# Nanobody variants against Maintenance system killer protein

Target, Maintenance system killer protein: MKPTTNKGVIHIKDAIVLLEAGYPCDLRLWKLSTGDILHYRGAVCIGGHWRRGTHRVRLPESGLIREFRDVTLFEINNMTIYR

Starting nanobody, numbered sequentially along the chain: QLQLVESGGGLVQPGGSLRLSCEASGFTSNIFREYWYRQAPGKQRELVAFIFKDGSTAYADSVKGRFTISRDNAKNTVYLQMNSLRPEDTAIYYCVTDAIVGGKSYEYWGKGTPVTVSS

The two are predicted to dock like this:
């Protein structure tokens, strides 16, 4: 069986450190409401909720704030997140 | 090599149940995430559910409360228990597995198992 991707990897603990550093990140997430893949380019983390396992980011072009569950985040800066 | 074989699909009436299985064989120790996609005719693929090696799970809203993903590590098998099936659940269901090889992630797909929910 032939693999279809070979991206670099980052552990969830390191991904959260990177996210929370506050620099722009490229994020890919599974959207639970539709099953679609979301791509947040240049998103900047503005906070999180450790008990719920969520983070909030601000999108640069729109200024909109998006909250997501950490388990749905599967890529940061083109690195596959594993846990 | 890592191989995935899905089973358990079929024809079922609305309100019924099916259990899909995905057995992994080969070098399975590097698996870190397993999940199910589905694709209905004329539609894009959508993620249905996933499970990480640490047991964390998530579900698409359309199936939450009706479907359950689980794993039997001794059998290298991931299950999708599908209850209260609806005609909208009709699709080919694909088992997908991510593994780390040489510091990189690779994505492996099964052949798919069809599920039809119809009167």
């Amino acid at each position: 069986m032939k693999p279809t991707t070979n991206k670099g990897v980052i552990h969830i603990k390191d991904a959260i450190v990177l996210l929370e550093a506050g620099y722009p990140c490229d994020l890919r997430l599974w959207k639970l409401s539709t099953g679609d893949i979301l791509h947040y380019r240049g998103a900047v983390c503005i906070g999180g909720h450790w008990r719920r396992g969520t983070h909030r980011v601000r999108l640069p072009e729109s200024g909109l704030i998006r909250e997501f569950r950490d388990v749905t985040l599967f890529e940061i800066n083109n690195m596959t997140i594993y846990r | 090599q890592l191989q995935l074989v899905e089973s358990g699909g079929g024809l079922v009436q609305p309100g019924g149940s099916l259990r899909l299985s995905c057995e992994a064989s080969g070098f399975t120790s590097n698996i870190f995430r397993e999940y199910w996609y589905r694709q209905a005719p004329g539609k894009q693929r959508e993620l249905v559910a996933f499970i990480f090696k640490d047991g964390s799970t998530a579900y698409a809203d359309s199936v939450k409360g009706r479907f359950t993903i689980s794993r039997d590590n001794a059998k290298n098998t991931v299950y999708l228990q599908m209850n209260s099936l609806r005609p909208e659940d009709t699709a080919i269901y694909y088992c997908v597995t991510d593994a780390i090889v040489g510091g990189k992630s690779y994505e492996y797909w099964g052949k798919g198992t069809p599920v039809t929910v119809s009167s």

All structures and binding outcomes here are computed predictions, and none is measured in an experiment.

## 1. R33L and K104R

How does the starting nanobody fare with R33L in CDR1 and K104R in CDR3?

Predicted binding is weaker, so the starting design remains the incumbent. Binder R33 only grazes target F74, T80 and I81, while binder K104 rests against target N6 and K7. One change removes a charge and the other preserves one, but the variant cannot be placed reliably on the target, and neither can be blamed alone.

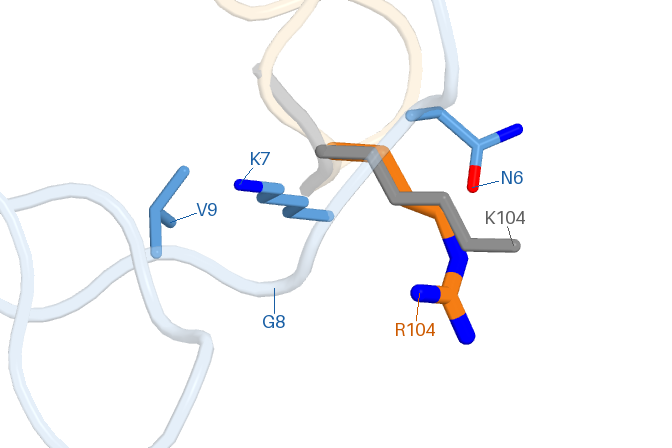
K104R is shown with the old side chain in gray, the new one in orange, and target N6, K7, G8 and V9 in blue. Each close-up shows one of several predicted models, with close polar atoms joined by dashes; some don't hold up in repeat predictions, and the text doesn't count them.

## 2. S56F and Y106R

What follows from S56F in CDR2 together with Y106R in CDR3?

The pair is predicted to be tolerated, without gain, and the incumbent stays. Binder F56 settles against target V71, which serine hardly reaches. Binder R106 gives up the tyrosine's packing with target P3 and N6 and merely brushes T5, while binder S105 loses a hydrogen bond to the target K7 backbone. Gain and loss may cancel.

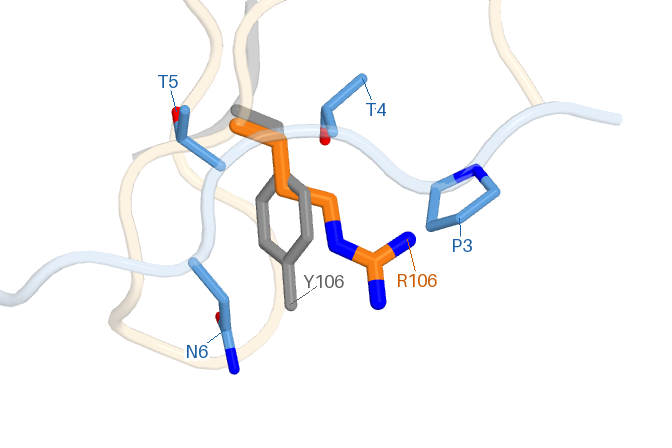
Y106R is shown beside target P3, T4, T5 and N6.

## 3. F52W and S105R

What happens when F52W in CDR2 and S105R in CDR3 enlarge two side chains?

The combination is predicted to be severely damaging and is dropped. In the incumbent, F52 lies against target R83, and binder S105 hydrogen-bonds to target T80 and the backbone of N6 and K7. Crowding is plausible at either position, but the modelled complex is too uncertain to show it.

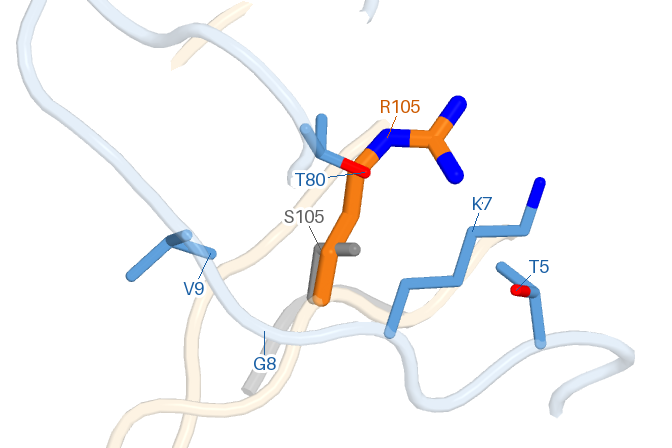
S105R is shown near target T5, K7, V9 and T80, with the variant laid onto the earlier design's pose.

## 4. D54W and K104D

How do D54W in CDR2 and K104D in CDR3 compare with the incumbent?

This variant is inferior by the score and is not kept. Tryptophan cannot make binder D54's salt bridge with target R83, and aspartate shortens and reverses the charge of the side chain lying along target N6 and K7. Either could cost something, though no dependable structure shows the new contacts.

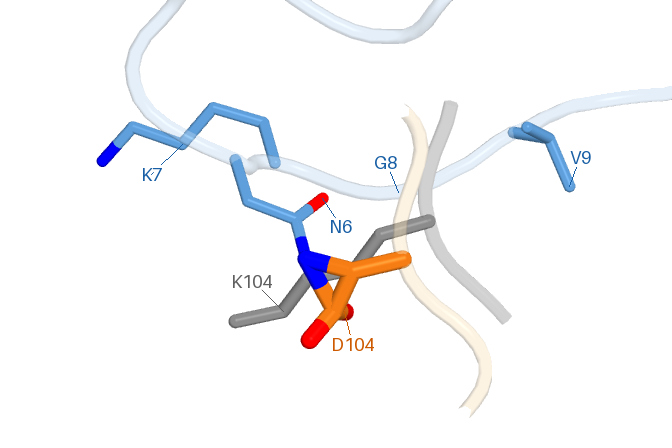
K104D is shown with target N6, K7, G8 and V9.

## 5. T57I and K104R

What comes of pairing T57I in CDR2 with K104R?

Predicted binding is stronger, and both changes enter the new incumbent. Binder R104 keeps the packing against target N6 and K7 and adds hydrogen bonds to N6's side chain and backbone. Binder position 57 only skims target R69 before and after, while binder F52 gains contact with target V71. Arginine's extra hydrogen-bond donors offer a likely explanation, although neither change is tested alone. The result also casts suspicion on R33L in variant 1.

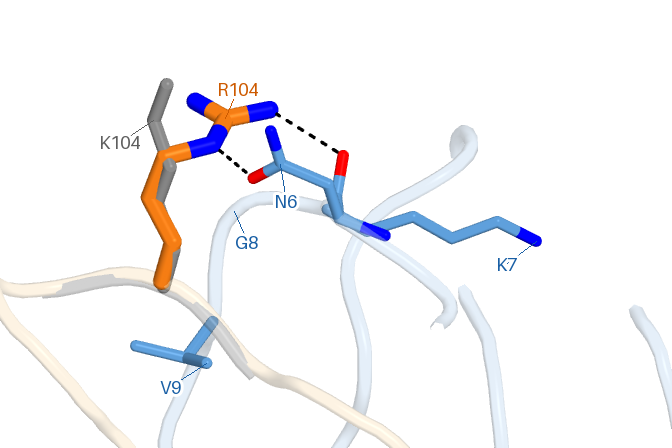
K104R is shown alongside target N6, K7, G8 and V9.

## 6. Y59L and S105G

Where do Y59L in CDR2 and S105G in CDR3 leave the design?

They leave it inferior by the score, so the incumbent stands. Binder G105 retains the backbone pairing with target K7 but loses serine's side-chain bond to that backbone, along with its hydrogen bond and packing at target T80. Binder position 59 scarcely meets target L32 in either form. The contacts suggest that the missing serine hydroxyl matters, without clearing Y59L.

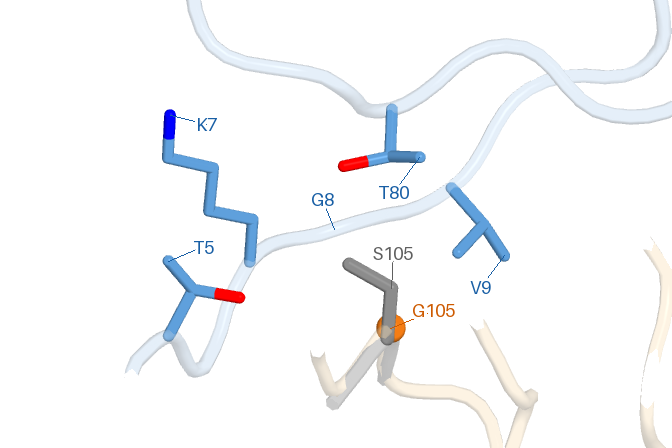
S105G is shown among target T5, K7, G8, V9 and T80.

## 7. R33L and I100D

What is the effect of R33L combined with I100D in CDR3?

Predicted binding is much weaker, and both are discarded. Binder I100 sits against the ring of target Y82, a setting that probably suits a hydrocarbon better than a carboxylate. Binder R33 has only marginal contact with target F74, T80 and I81, yet its replacement again accompanies a loss. With no trustworthy placement of the variant, the causes stay uncertain.

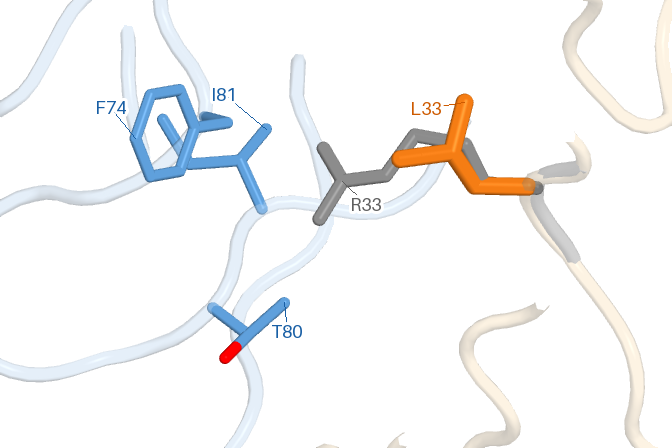
R33L is shown near target F74, T80 and I81, with the variant superimposed on the earlier design's pose.

## 8. A58Y

How does the design respond to A58Y alone in CDR2?

The change is predicted to be damaging, so alanine stays. The methyl group of binder A58 fits against target L32. A tyrosine ring may need more room than this spot offers, although the variant yields no reliable complex to confirm that.

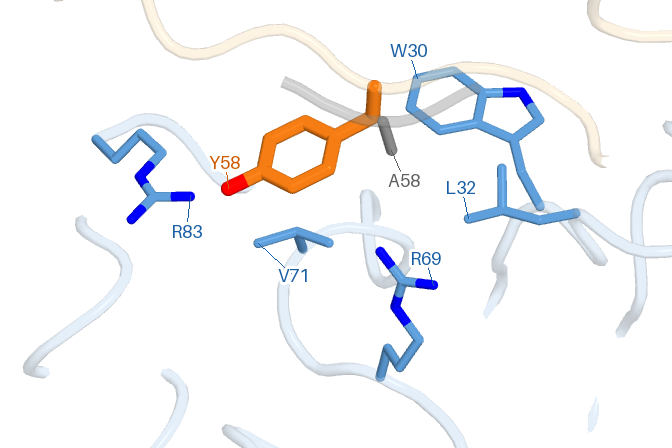
A58Y is shown with target W30, L32, R69, V71 and R83.

## 9. E107Y

What does E107Y do in CDR3?

It makes predicted binding far weaker and is rejected. Binder E107 hydrogen-bonds to target T4 through its backbone and to target T5 through its side chain. A bulky, neutral ring might disturb this polar pairing, but the variant's position on the target is unresolved.

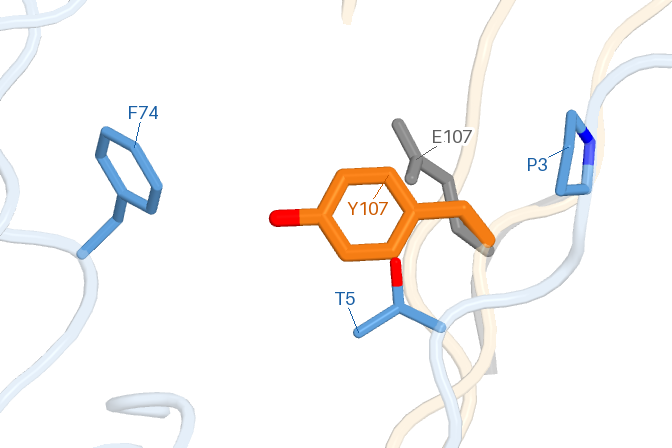
E107Y is shown near target P3, T5 and F74, with the variant laid over the earlier design's pose.

## 10. Y106F

What happens when Y106F removes a hydroxyl from CDR3?

Predicted binding is essentially unchanged, and the incumbent keeps tyrosine. Binder F106 loses the hydrogen bond to target N6 but packs against both N6 and P3. Next door, binder E107 trades its side-chain bond to target T5 for a backbone bond and packing. The ring at 106 seems to matter more than its hydroxyl.

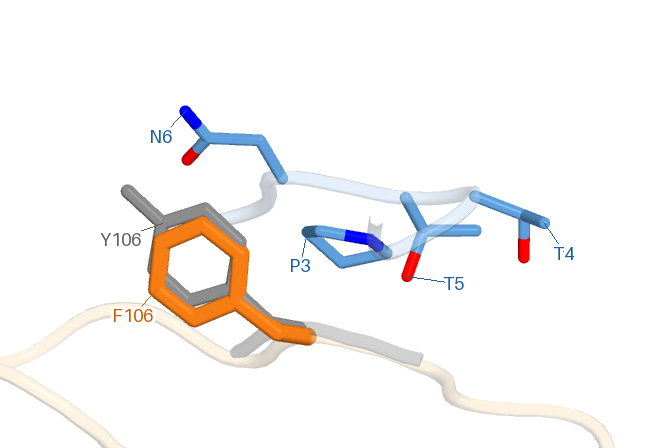
Y106F is shown next to target P3, T4, T5 and N6.

## 11. S105I and Y106W

How do the neighbouring CDR3 changes S105I and Y106W perform?

Together they are predicted to be damaging, and neither is retained. Isoleucine lacks the hydroxyl that binder S105 offers to target T80 and the K7 backbone, while tryptophan enlarges the ring beside target N6. Lost bonds or added bulk could be responsible, as the new contacts cannot be modelled with confidence.

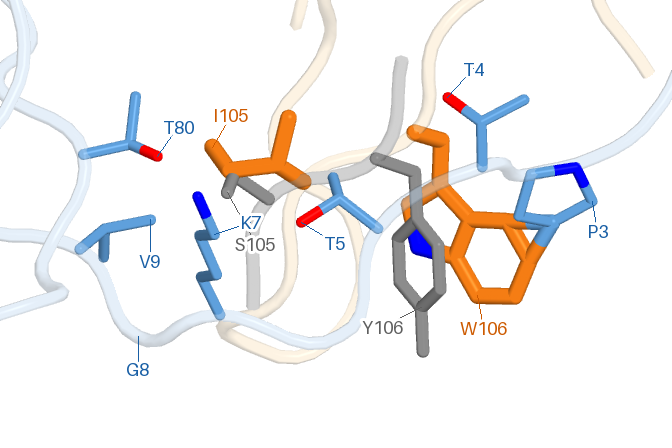
S105I and Y106W are shown with target residues including P3, T5, K7 and T80.

## 12. R33Y

What results from R33Y on its own?

The variant is far inferior by the score, so arginine remains. No convincing complex emerges, and binder R33's faint contacts with target F74, T80 and I81 do not explain so large a loss. Still, this single change shows that a position can be sensitive while appearing to touch very little.

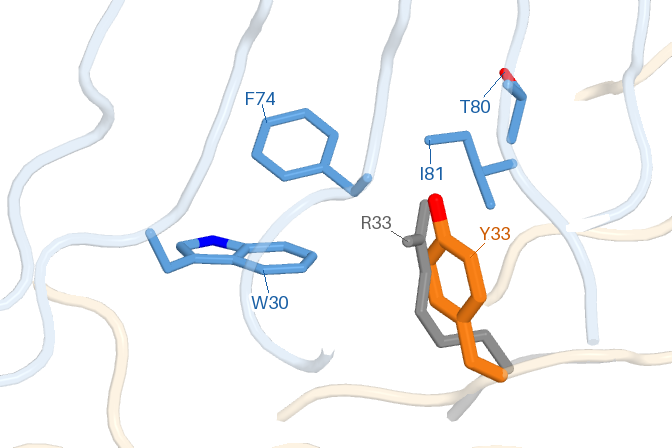
R33Y is shown beside target W30, F74, T80 and I81.

## 13. S105Q

How does a longer polar side chain, S105Q, compare with serine?

Glutamine is predicted to be tolerated but does not displace the incumbent. Binder Q105 preserves the backbone pairing with target K7 and the hydrogen bond and packing at T80, and it adds contact with T5. The side-chain bond to target K7 disappears, as do binder E46's packing and L47's backbone bond at target G35, and binder E107's bond to target T5. Bonding to T80 may be what separates glutamine from the other replacements here, though each of those comes with a second change.

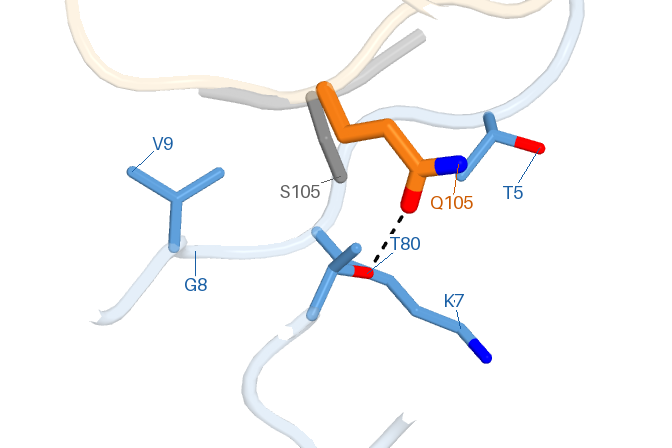
S105Q is shown among target T5, K7, G8, V9 and T80.

## 14. S56T

What does the extra methyl group of S56T do in CDR2?

It is predicted to be advantageous, and this variant becomes the incumbent. Where serine only brushes target V71 and R83, binder T56 packs against V71, plausibly because the methyl suits valine's nonpolar surface. The gain comes even though binder F52 loses contact with target V71 and binder D54 loses its salt bridge to target R83.

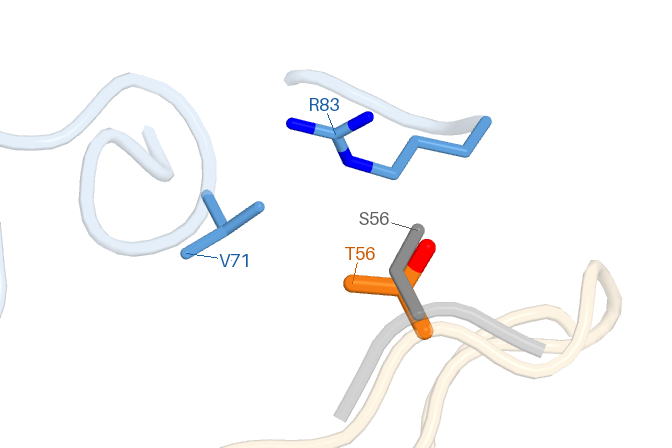
S56T is shown with target V71 and R83.

## 15. F50Y

What follows when F50Y adds a hydroxyl to a CDR2 ring?

Predicted binding is weaker, and phenylalanine is kept. Binder Y50 still lies against target W30 and adds hydrogen bonds to the backbone of V71 and T72, but binder L47 loses its packing at target G35. The new bonds may not repay the cost of burying a polar group or shifting the neighbouring contacts.

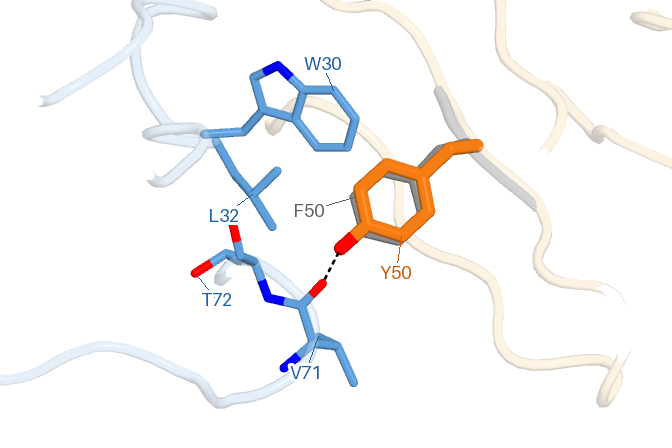
F50Y is shown near target W30, L32, V71 and T72.

## 16. F52Y

How does the same substitution fare two residues along, as F52Y?

Predicted binding is much stronger, making this the new incumbent. Binder position 52 packs against target R83 both before and after, so the contacts do not explain the gain. Tyrosine's polar tip may better suit the surroundings of a charged residue.

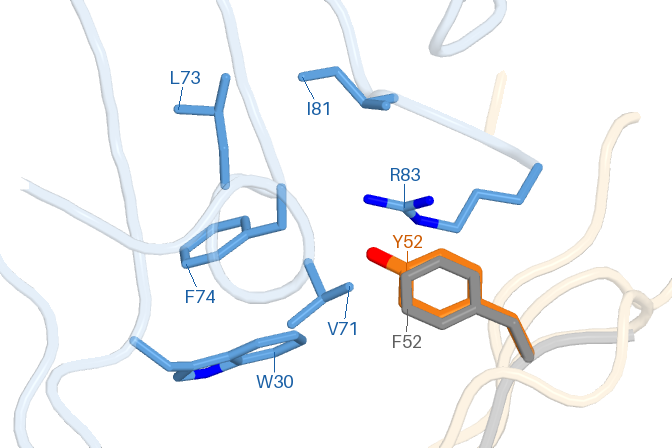
F52Y is shown with target W30, V71, L73, F74, I81 and R83.

## 17. F50L

What happens when F50L replaces the ring with a branched hydrocarbon?

The change is predicted to be highly damaging, and the incumbent holds. Binder L50 still contacts target W30, but binder R33 loses a hydrogen bond that it makes to the target I81 backbone in the incumbent. Taken with F50Y, this suggests that position 50 needs a side chain that is both aromatic and nonpolar.

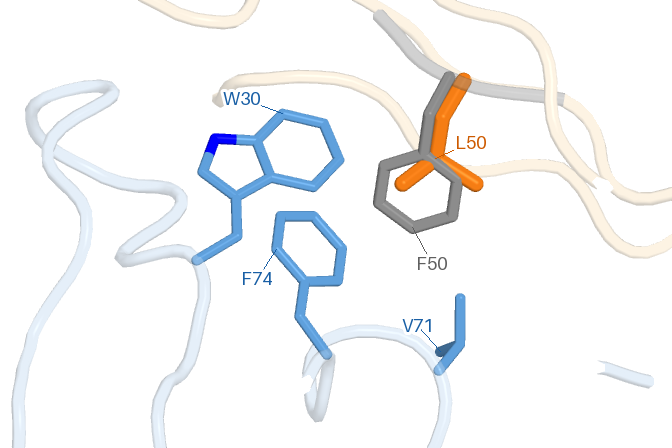
F50L is shown beside target W30, V71 and F74.

## 18. T56S and I100L

How do two conservative changes, T56S in CDR2 and I100L in CDR3, turn out?

The variant is inferior by the score, and neither change is adopted. Binder S56 falls back to glancing contact with target V71 and R83. Binder L100 packs against target V9 and Y82 as isoleucine does, while binder S105 loses its side-chain bond to the target K7 backbone. Variant 14 suggests that losing the threonine contributes, but the effect of I100L is not isolated.

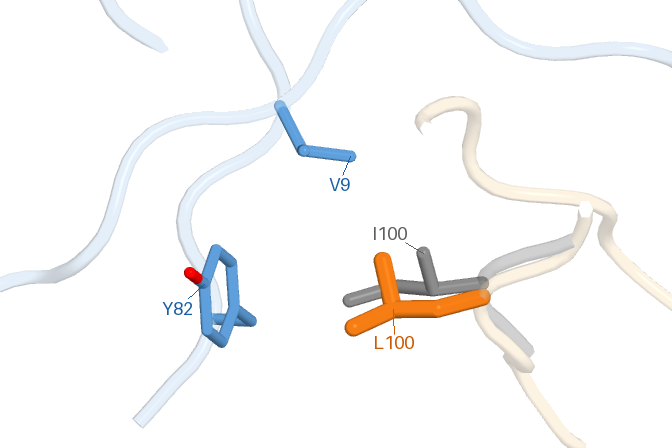
I100L is shown with target V9 and Y82.

## What the target wants from a binder

The best design overall is variant 16, which carries F52Y, S56T, T57I and K104R. It is far superior to the start by the score, and its interface is predicted with confidence.

Final nanobody: QLQLVESGGGLVQPGGSLRLSCEASGFTSNIFREYWYRQAPGKQRELVAFIYKDGTIAYADSVKGRFTISRDNAKNTVYLQMNSLRPEDTAIYYCVTDAIVGGRSYEYWGKGTPVTVSS

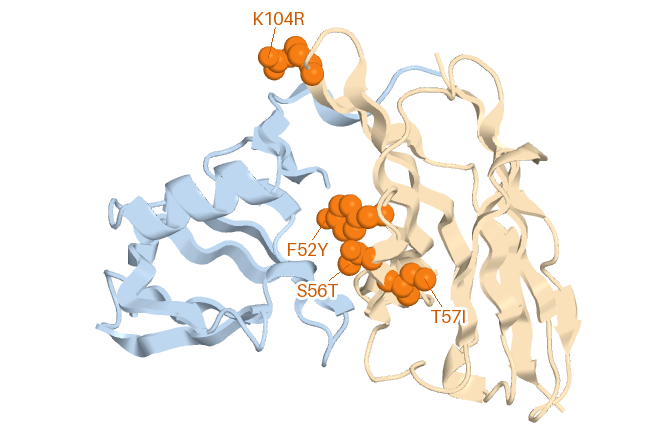
The whole final complex is shown with the target in pale blue, the binder in pale orange, and the side chains that differ from the start as orange spheres.

The predictions favor a largely aromatic, nonpolar surround for target W30. Binder R33, Y35, L47 and F50 pack against it, and Y37 supplies a hydrogen bond. Among the residues tried, phenylalanine is preferred at 50 and arginine at 33, where it also bonds to the target I81 backbone. In CDR2, they favor tyrosine at 52 against target R83, threonine at 56 against target V71, and a small residue at 58. Binder F32 on target T80 and Y82, binder E46 and L47 on target G35, and binder D61 on target L32 and S33 extend the interface, though no variant tests them.

Along CDR3, the predictions favor a hydrophobic residue at 100 against target V9 and Y82, and a polar one at 105 that can bond to target T80. Arginine at 104 bonds to target N6 and is favored in company with I57. Either tyrosine or phenylalanine serves at 106 beside target P3 and N6, and glutamate is best kept at 107 beside target T4.

The single changes to avoid, by these predictions, are tyrosine at binder positions 33, 50, 58 and 107, and leucine at 50. Leucine at 33, tryptophan at 52, 54 or 106, aspartate at 100 or 104, and glycine, isoleucine or arginine at 105 are suspect, but appear only in pairs. Overall, the predictions favor modest additions that preserve the existing packing and backbone pairing over large increases in bulk.